User: A lysine on a short helix, beside a patch of strands and loops, marks this site on the chloroplastic 20 kDa chaperonin. The binder is a nanobody, numbered sequentially along its chain.

Target: MSTAIKSAKAIQPLLNRILIQRSKAETKTASGLFLPSSQAEKKLNEGTVLAVGPGGLDDSGKVHKIGLTVGQRVLLPAFGGTPINVGEEEFTLFKESEILAVINE

Starting nanobody: QVQLQESGGGLVQAGGSLRLSCAVSGSSFDIILTDWYRQAPGKQRELVASLNFQGEINYADSVKGRFTITRDNAKNTVYLQMNSLKPEDTAVYYCHALIIPLGGSGRPQHYWGQGTQVTVSS

Predicted starting complex, target first:
């Protein structure tokens, strides 16, 4: 079935993968109105963790739990990750090693 | 429109218990993460407990073993059971959620309740 994924909850990352929503800057007119098109949005090097996998396996086959938690802000590389559409929004799967840093508030 | 409503705060003696509730209302949505924060007078707001949709729970060290976060998915309500309360637990408690509204842009958004006062007397 080619039906798009409707909910982020349907995506359970495997191993050391992490579901991220990359942040986007909104563009406003001088009057403060938002531009209606998602094509006006600029992708940022930041994102929000939406789901985490159980972790990768170490040499003995034990799970090495992911060090990130849902809700954290993270610094991302400018490119990379595997895109996934959920409804009209694009999310991205990253391996833990591809995420550059946690951004603390 | 998604809204969060806290309830269950009040006055309690040290050693007592309270249960806070946070009901999430509105049209279709996916709740990704629910948290309880607290803010005492003159202090910064701090995370108390979190529960994500994958079932992962985290507690602040100061409340581990005394507080329990749970949820009722049928009611879209999250609870914070607070046992063995201490005067230092006195604060305004805020419900926070990371929610994806369905049928809109699909972007995760942060929502906060108005807060409920918990006062623990010695």
């Amino acid at each position: 079935m080619s039906t798009a994924i409707k909910s982020a909850k349907a995506i359970q990352p495997l191993l050391n993968r992490i579901l991220i929503q990359r942040s986007k800057a909104e563009t406003k007119t001088a009057s403060g109105l938002f531009l209606p098109s998602s094509q006006a949005e600029k992708k940022l090097n930041e994102g929000t963790v939406l789901a985490v996998g159980p972790g990768g396996l170490d040499d003995s086959g034990k799970v090495h739990k992911i060090g990130l938690t849902v809700g954290q802000r993270v610094l991302l590389p400018a490119f990379g990750g595997t895109p996934i559409n959920v409804g009209e929004e694009e999310f991205t799967l990253f391996k833990e090693s591809e995420i550059l840093a946690v951004i603390n508030e | 429109q998604v809204q969060l409503q806290e309830s269950g705060g009040g006055l309690v003696q040290a050693g007592g218990s309270l249960r806070l509730s946070c009901a999430v209302s509105g049209s279709s949505f996916d709740i990704i993460l629910t948290d309880w924060y607290r803010q005492a007078p003159g202090k910064q707001r701090e995370l108390v407990a979190s529960l994500n949709f994958q079932g992962e729970i985290n507690y602040a060290d100061s409340v581990k073993g005394r507080f329990t976060i749970t949820r009722d998915n049928a009611k879209n309500t999250v609870y914070l059971q607070m046992n063995s309360l201490k005067p230092e637990d006195t604060a305004v408690y805020y419900c926070h959620a990371l929610i994806i509204p369905l049928g809109g842009s699909g972007r995760p958004q942060h929502y906060w309740g108005q807060g409920t006062q918990v006062t623990v007397s010695s």

What are the answers based on?

Reply: Every structure and outcome is computed, and none is confirmed by experiment. Each step mutates the working design, the best so far, and is compared with it. The starting nanobody has no reliable pose, so its contacts are unknown.

User: N52G removes a side chain from the binder's CDR2. Good idea or bad for predicted binding?

Reply: Bad; predicted binding drops, so N52 stays. The variant also lacks a reliable pose, leaving no contacts to explain why.

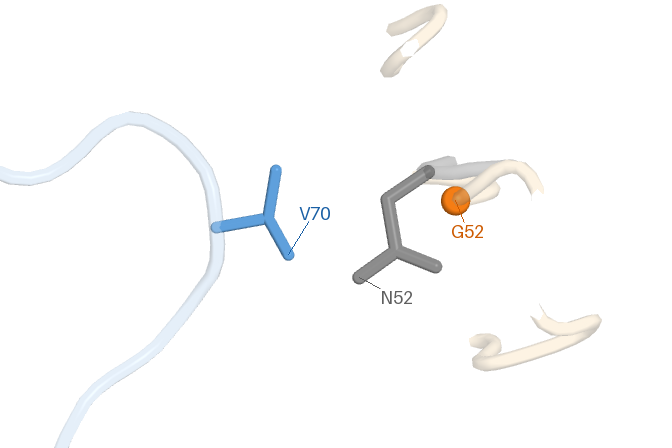
N52G near target V70, with the old side chain gray, the new one orange and target residues blue. Each close-up shows one of several predicted models, with close polar atoms joined by dashes; only those that persist from model to model count as bonds in the text.

User: In the model, does L33I, in CDR1, tighten or loosen the complex?

Reply: It loosens the modelled complex and is dropped. Isoleucine branches closer to the backbone, but the placement is too uncertain to blame that.

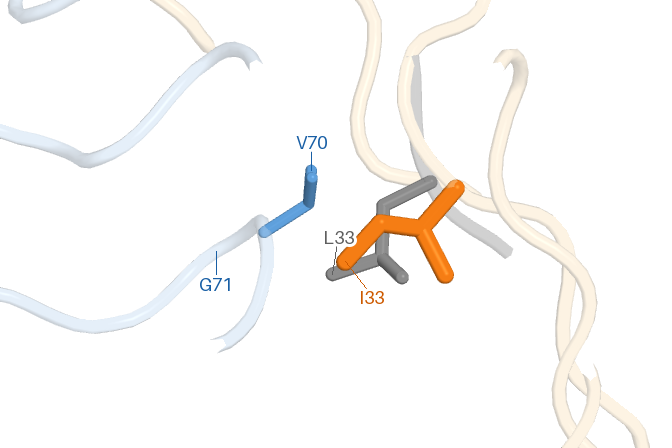
L33I with target V70 and G71.

User: Compare F53L, in CDR2, with the working design: which is predicted to bind more tightly?

Reply: The working design, so the aromatic ring stays. Neither docks convincingly enough to reveal a cause.

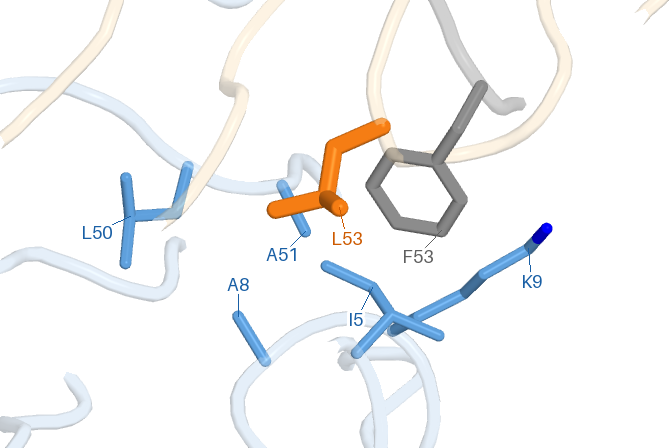
F53L with target A8, K9, L50 and A51.

User: How does I32A, in CDR1, affect the computed favourability of binding?

Reply: It goes down, and I32 remains. Alanine offers less hydrophobic surface, though without a settled pose that explanation is a guess.

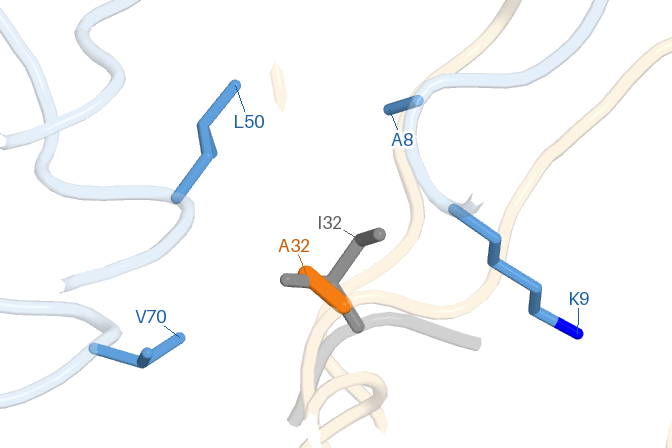
I32A with target A8, K9, L50 and V70.

User: True or false: E56L, removing a CDR2 charge, weakens predicted binding.

Reply: True, so the glutamate stays. The pose is still unresolved and offers no explanation.

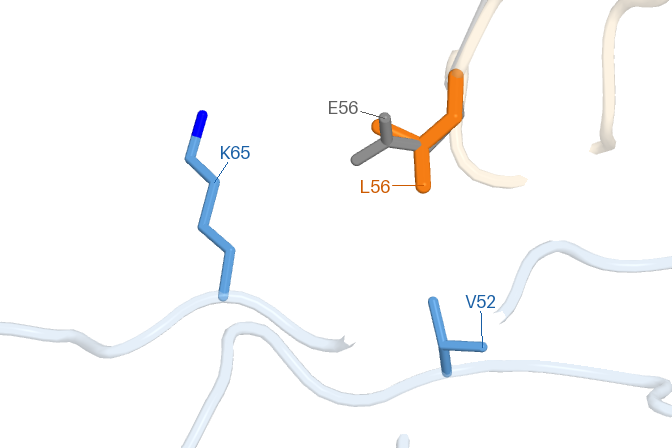
E56L with target V52 and K65.

User: D30E lengthens an acidic side chain in CDR1. Good idea or bad?

Reply: Neither, really. Predicted binding holds steady, the placement remains uncertain, and D30 is retained.

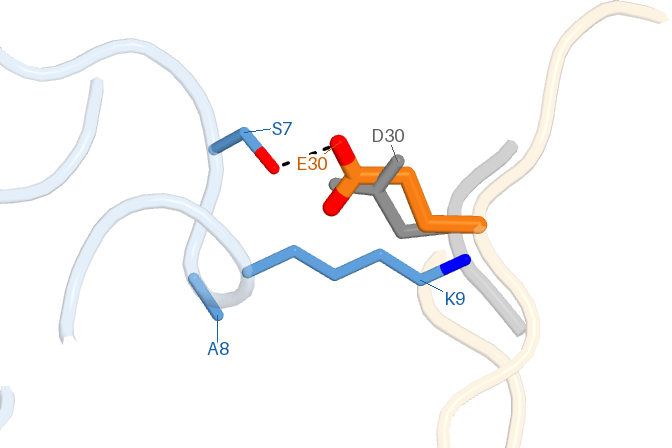
D30E with target S7, A8 and K9.

User: Does G106R, in CDR3, tighten or loosen the modelled complex?

Reply: It tightens it and joins the working design. A credible pose appears, with R106 hydrogen bonding to the backbone of target K6 and resting against target G87. Arginine's reach probably supplies an anchor that glycine cannot.

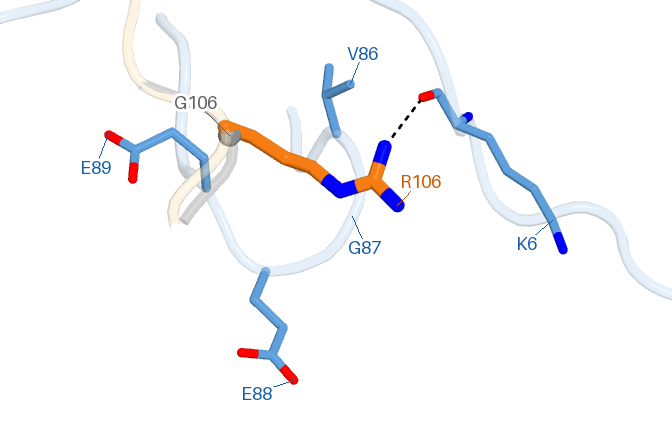
G106R with target K6, V86, G87 and E89.

User: Binder Q54, in CDR2, lies against target A51 and hydrogen bonds to the V52 backbone. Which binds more tightly, Q54S or the working design?

Reply: The working design is predicted to, by a wide margin, and stands. The variant has no dependable pose, perhaps because serine is too short to reach that backbone.

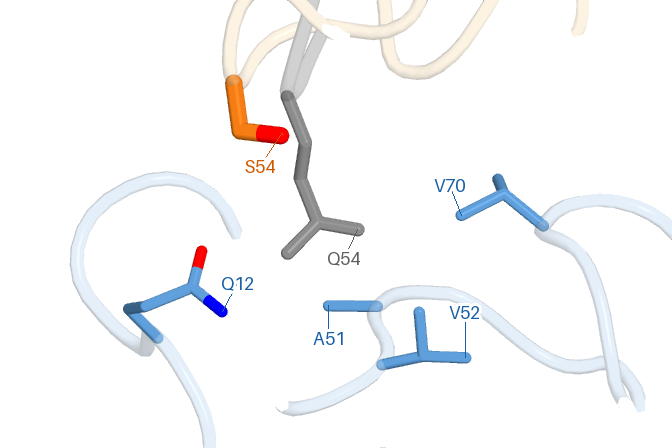
Q54S with target Q12, A51, V52 and V70.

User: Binder I32 touches target L50. How does I32Y affect the favourability of binding?

Reply: It goes up in the prediction, and Y32 is carried forward. It contacts target A8, K9 and L50 and hydrogen bonds to the K9 backbone, so the larger ring seems to bridge helix and strand. CDR3 also rearranges: binder L98 and P108 meet target T48, while R106 trades target K6 and G87 for E89.

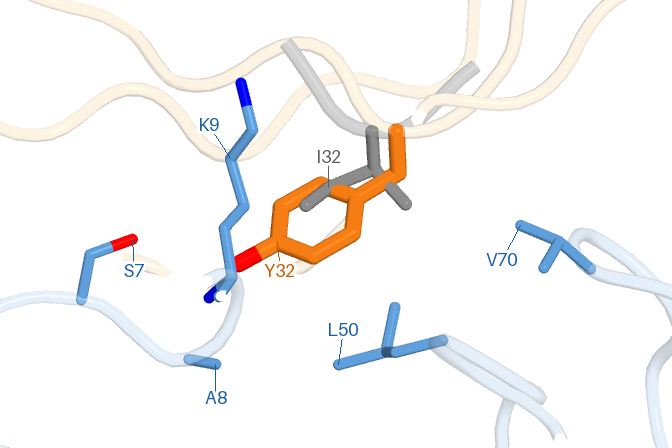
I32Y with target A8, K9 and L50.

User: Binder I100, in CDR3, sits against target F91. True or false: I100L weakens predicted binding.

Reply: True, and severely, so I100 stays. The pose becomes unreliable. The two residues are isomers, which suggests that shape matters here beyond hydrophobicity.

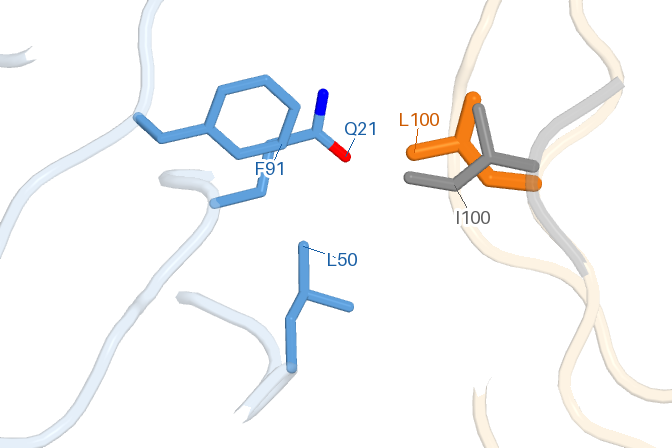
I100L with target Q21, L50 and F91.

User: Binder L33 rests on target V70. Is L33R a good idea or bad?

Reply: Good; predicted affinity rises, and R33 is adopted. It still touches V70 and adds a hydrogen bond to its backbone, so arginine likely combines a packing stem with a useful polar tip. Binder R106 also gains a backbone hydrogen bond to target Q21, although binder L98 leaves target T48.

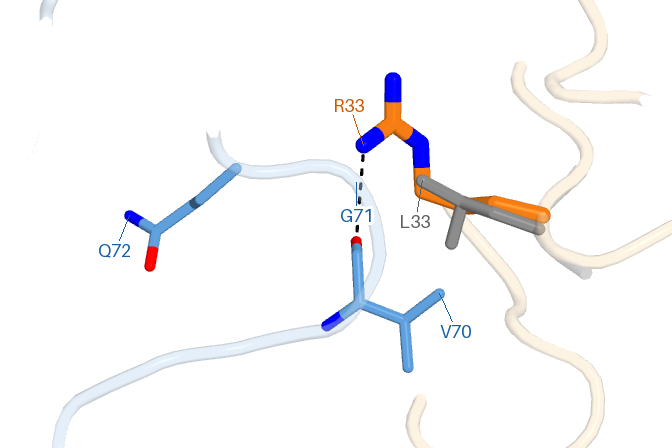
L33R with target V70, G71 and Q72.

User: Binder S105, in CDR3, only grazes target E89. Does S105A tighten or loosen the complex?

Reply: Neither; modelled binding is about the same, so S105 stays. Alanine grazes E89 too, suggesting that the hydroxyl adds little. Binder P108 loses touch with target L50 at no evident cost.

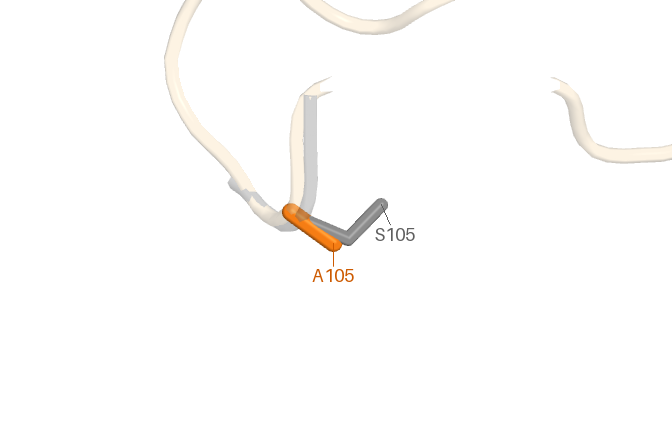
S105A, with no target residue close enough to draw.

User: Binder D30 now hydrogen bonds to target S7 and lies against K9. Which binds more tightly, D30N or the working design?

Reply: The working design, by far in the prediction, so D30 remains. The variant cannot be placed reliably. Asparagine keeps the size but loses the charge, which probably matters beside a lysine. That fits glutamate being tolerated earlier, albeit without a clear pose.

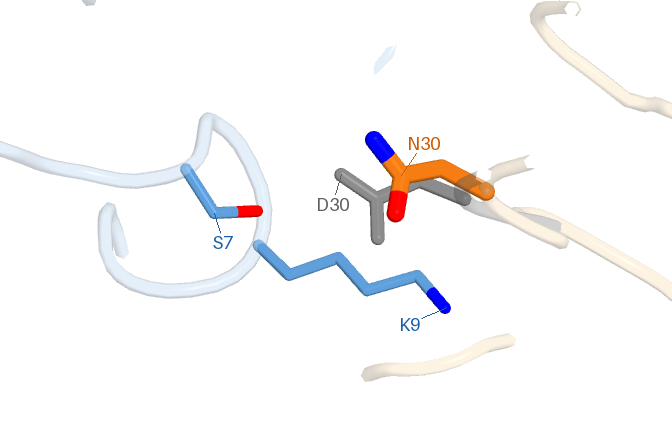
D30N with target S7 and K9.

User: Binder Y32 packs against target K9 and L50. What does Y32V do to the favourability of binding?

Reply: The computed favourability falls, and tyrosine stays. Valine only brushes target T48, V49, L50, V70 and G71. The pose shifts: binder F53 and I100 find new contacts, but D30 and I31 lose their hold on target S7 and K9. As with alanine, a small side chain seems unable to span this space.

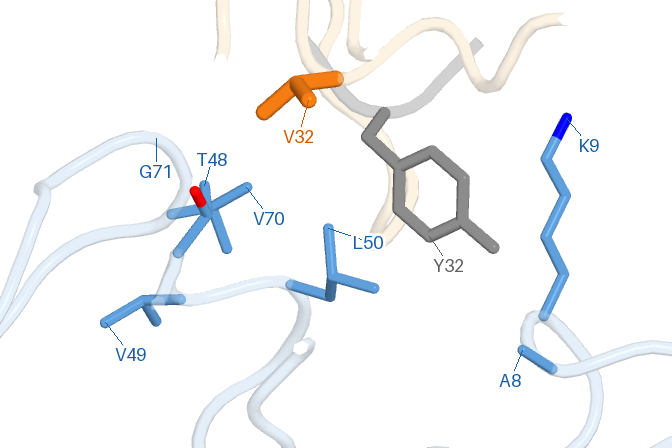
Y32V with target K9, T48, L50, V70 and G71.

User: Binder R33 touches target V70 and hydrogen bonds to its backbone. True or false: R33Y weakens predicted binding.

Reply: True, sharply, and no trustworthy pose survives. R33 is kept. A rigid ring presumably cannot follow arginine's path to the backbone, and leucine and isoleucine lack a polar tip altogether.

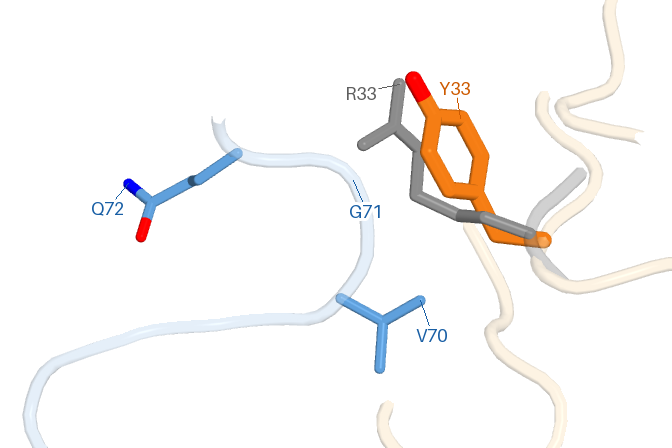
R33Y with target V70, G71 and Q72.

User: Binder I31, in CDR1, makes a backbone hydrogen bond to target K9. Is I31G a good idea or bad?

Reply: Bad; predicted binding plunges and the pose is lost, so I31 stays. Glycine could make the same bond, so the contacts alone don't explain this. It may leave the loop too flexible.

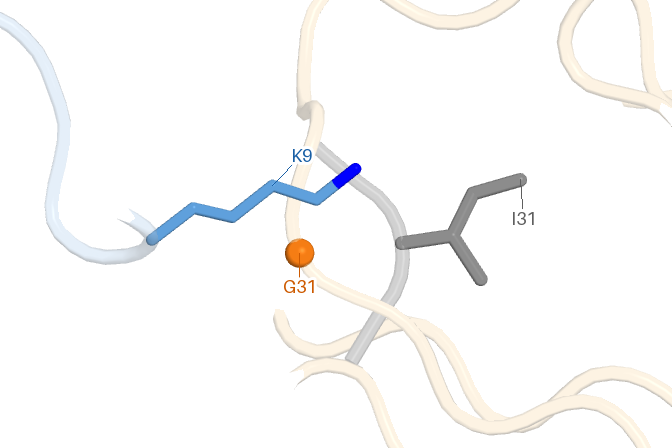
I31G with target K9.

User: Binder P108, in CDR3, lies against target Q21, T48 and L50. Does P108V tighten or loosen the modelled complex?

Reply: It tightens it, and V108 is adopted. Valine keeps the T48 and L50 packing and forms a backbone hydrogen bond to Q21, plausibly because it has the amide hydrogen that proline lacks. Binder F53 and Q54 settle onto target V70, and L98 onto G71, while R33 loses its bond to V70.

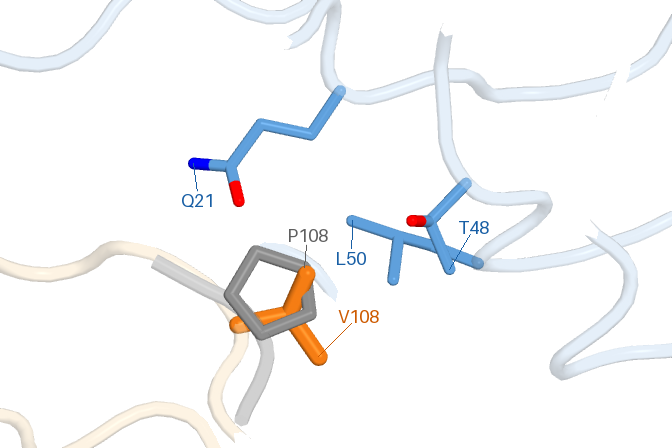
P108V with target Q21, T48 and L50.

User: Which design comes out best overall?

Reply: The one carrying I32Y/L33R/G106R/P108V. It is predicted to bind far better than the start, with a confidently modelled interface.

Final nanobody: QVQLQESGGGLVQAGGSLRLSCAVSGSSFDIYRTDWYRQAPGKQRELVASLNFQGEINYADSVKGRFTITRDNAKNTVYLQMNSLKPEDTAVYYCHALIIPLGGSRRVQHYWGQGTQVTVSS

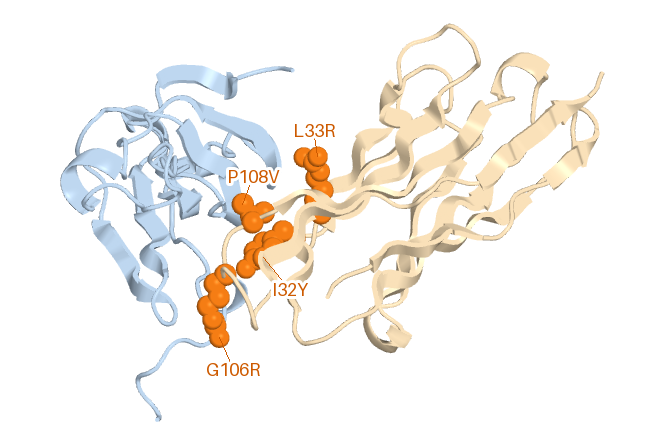
The whole final complex, with the target pale blue, the binder pale orange and the side chains that differ from the start as orange spheres.

User: What does this target want from a binder?

Reply: The predictions favor hydrophobic packing over target L50 and V70, surrounded by hydrogen bonds, many involving backbone atoms.

In CDR1, they favor an acid at 30 beside target S7 and K9, isoleucine at 31, and a large aromatic at 32 covering K9, L50 and V70. Position 33 suits arginine, which ends up bonded to the target's G71 backbone.

In CDR2, they favor keeping N52 and F53 against target V70, Q54 reaching the V52 backbone, and E56, which forms a salt bridge with target K65 in the final model.

In CDR3, they favor isoleucine at 100 against target F91, arginine at 106 reaching K6, Q21 and E89, and valine at 108 on T48 and L50. Position 105 accepts serine or alanine.

The changes to avoid, by the same predictions, are neutralizing D30, shrinking binder residues 31, 32 or 54, putting tyrosine at 33, and replacing I100 even with leucine.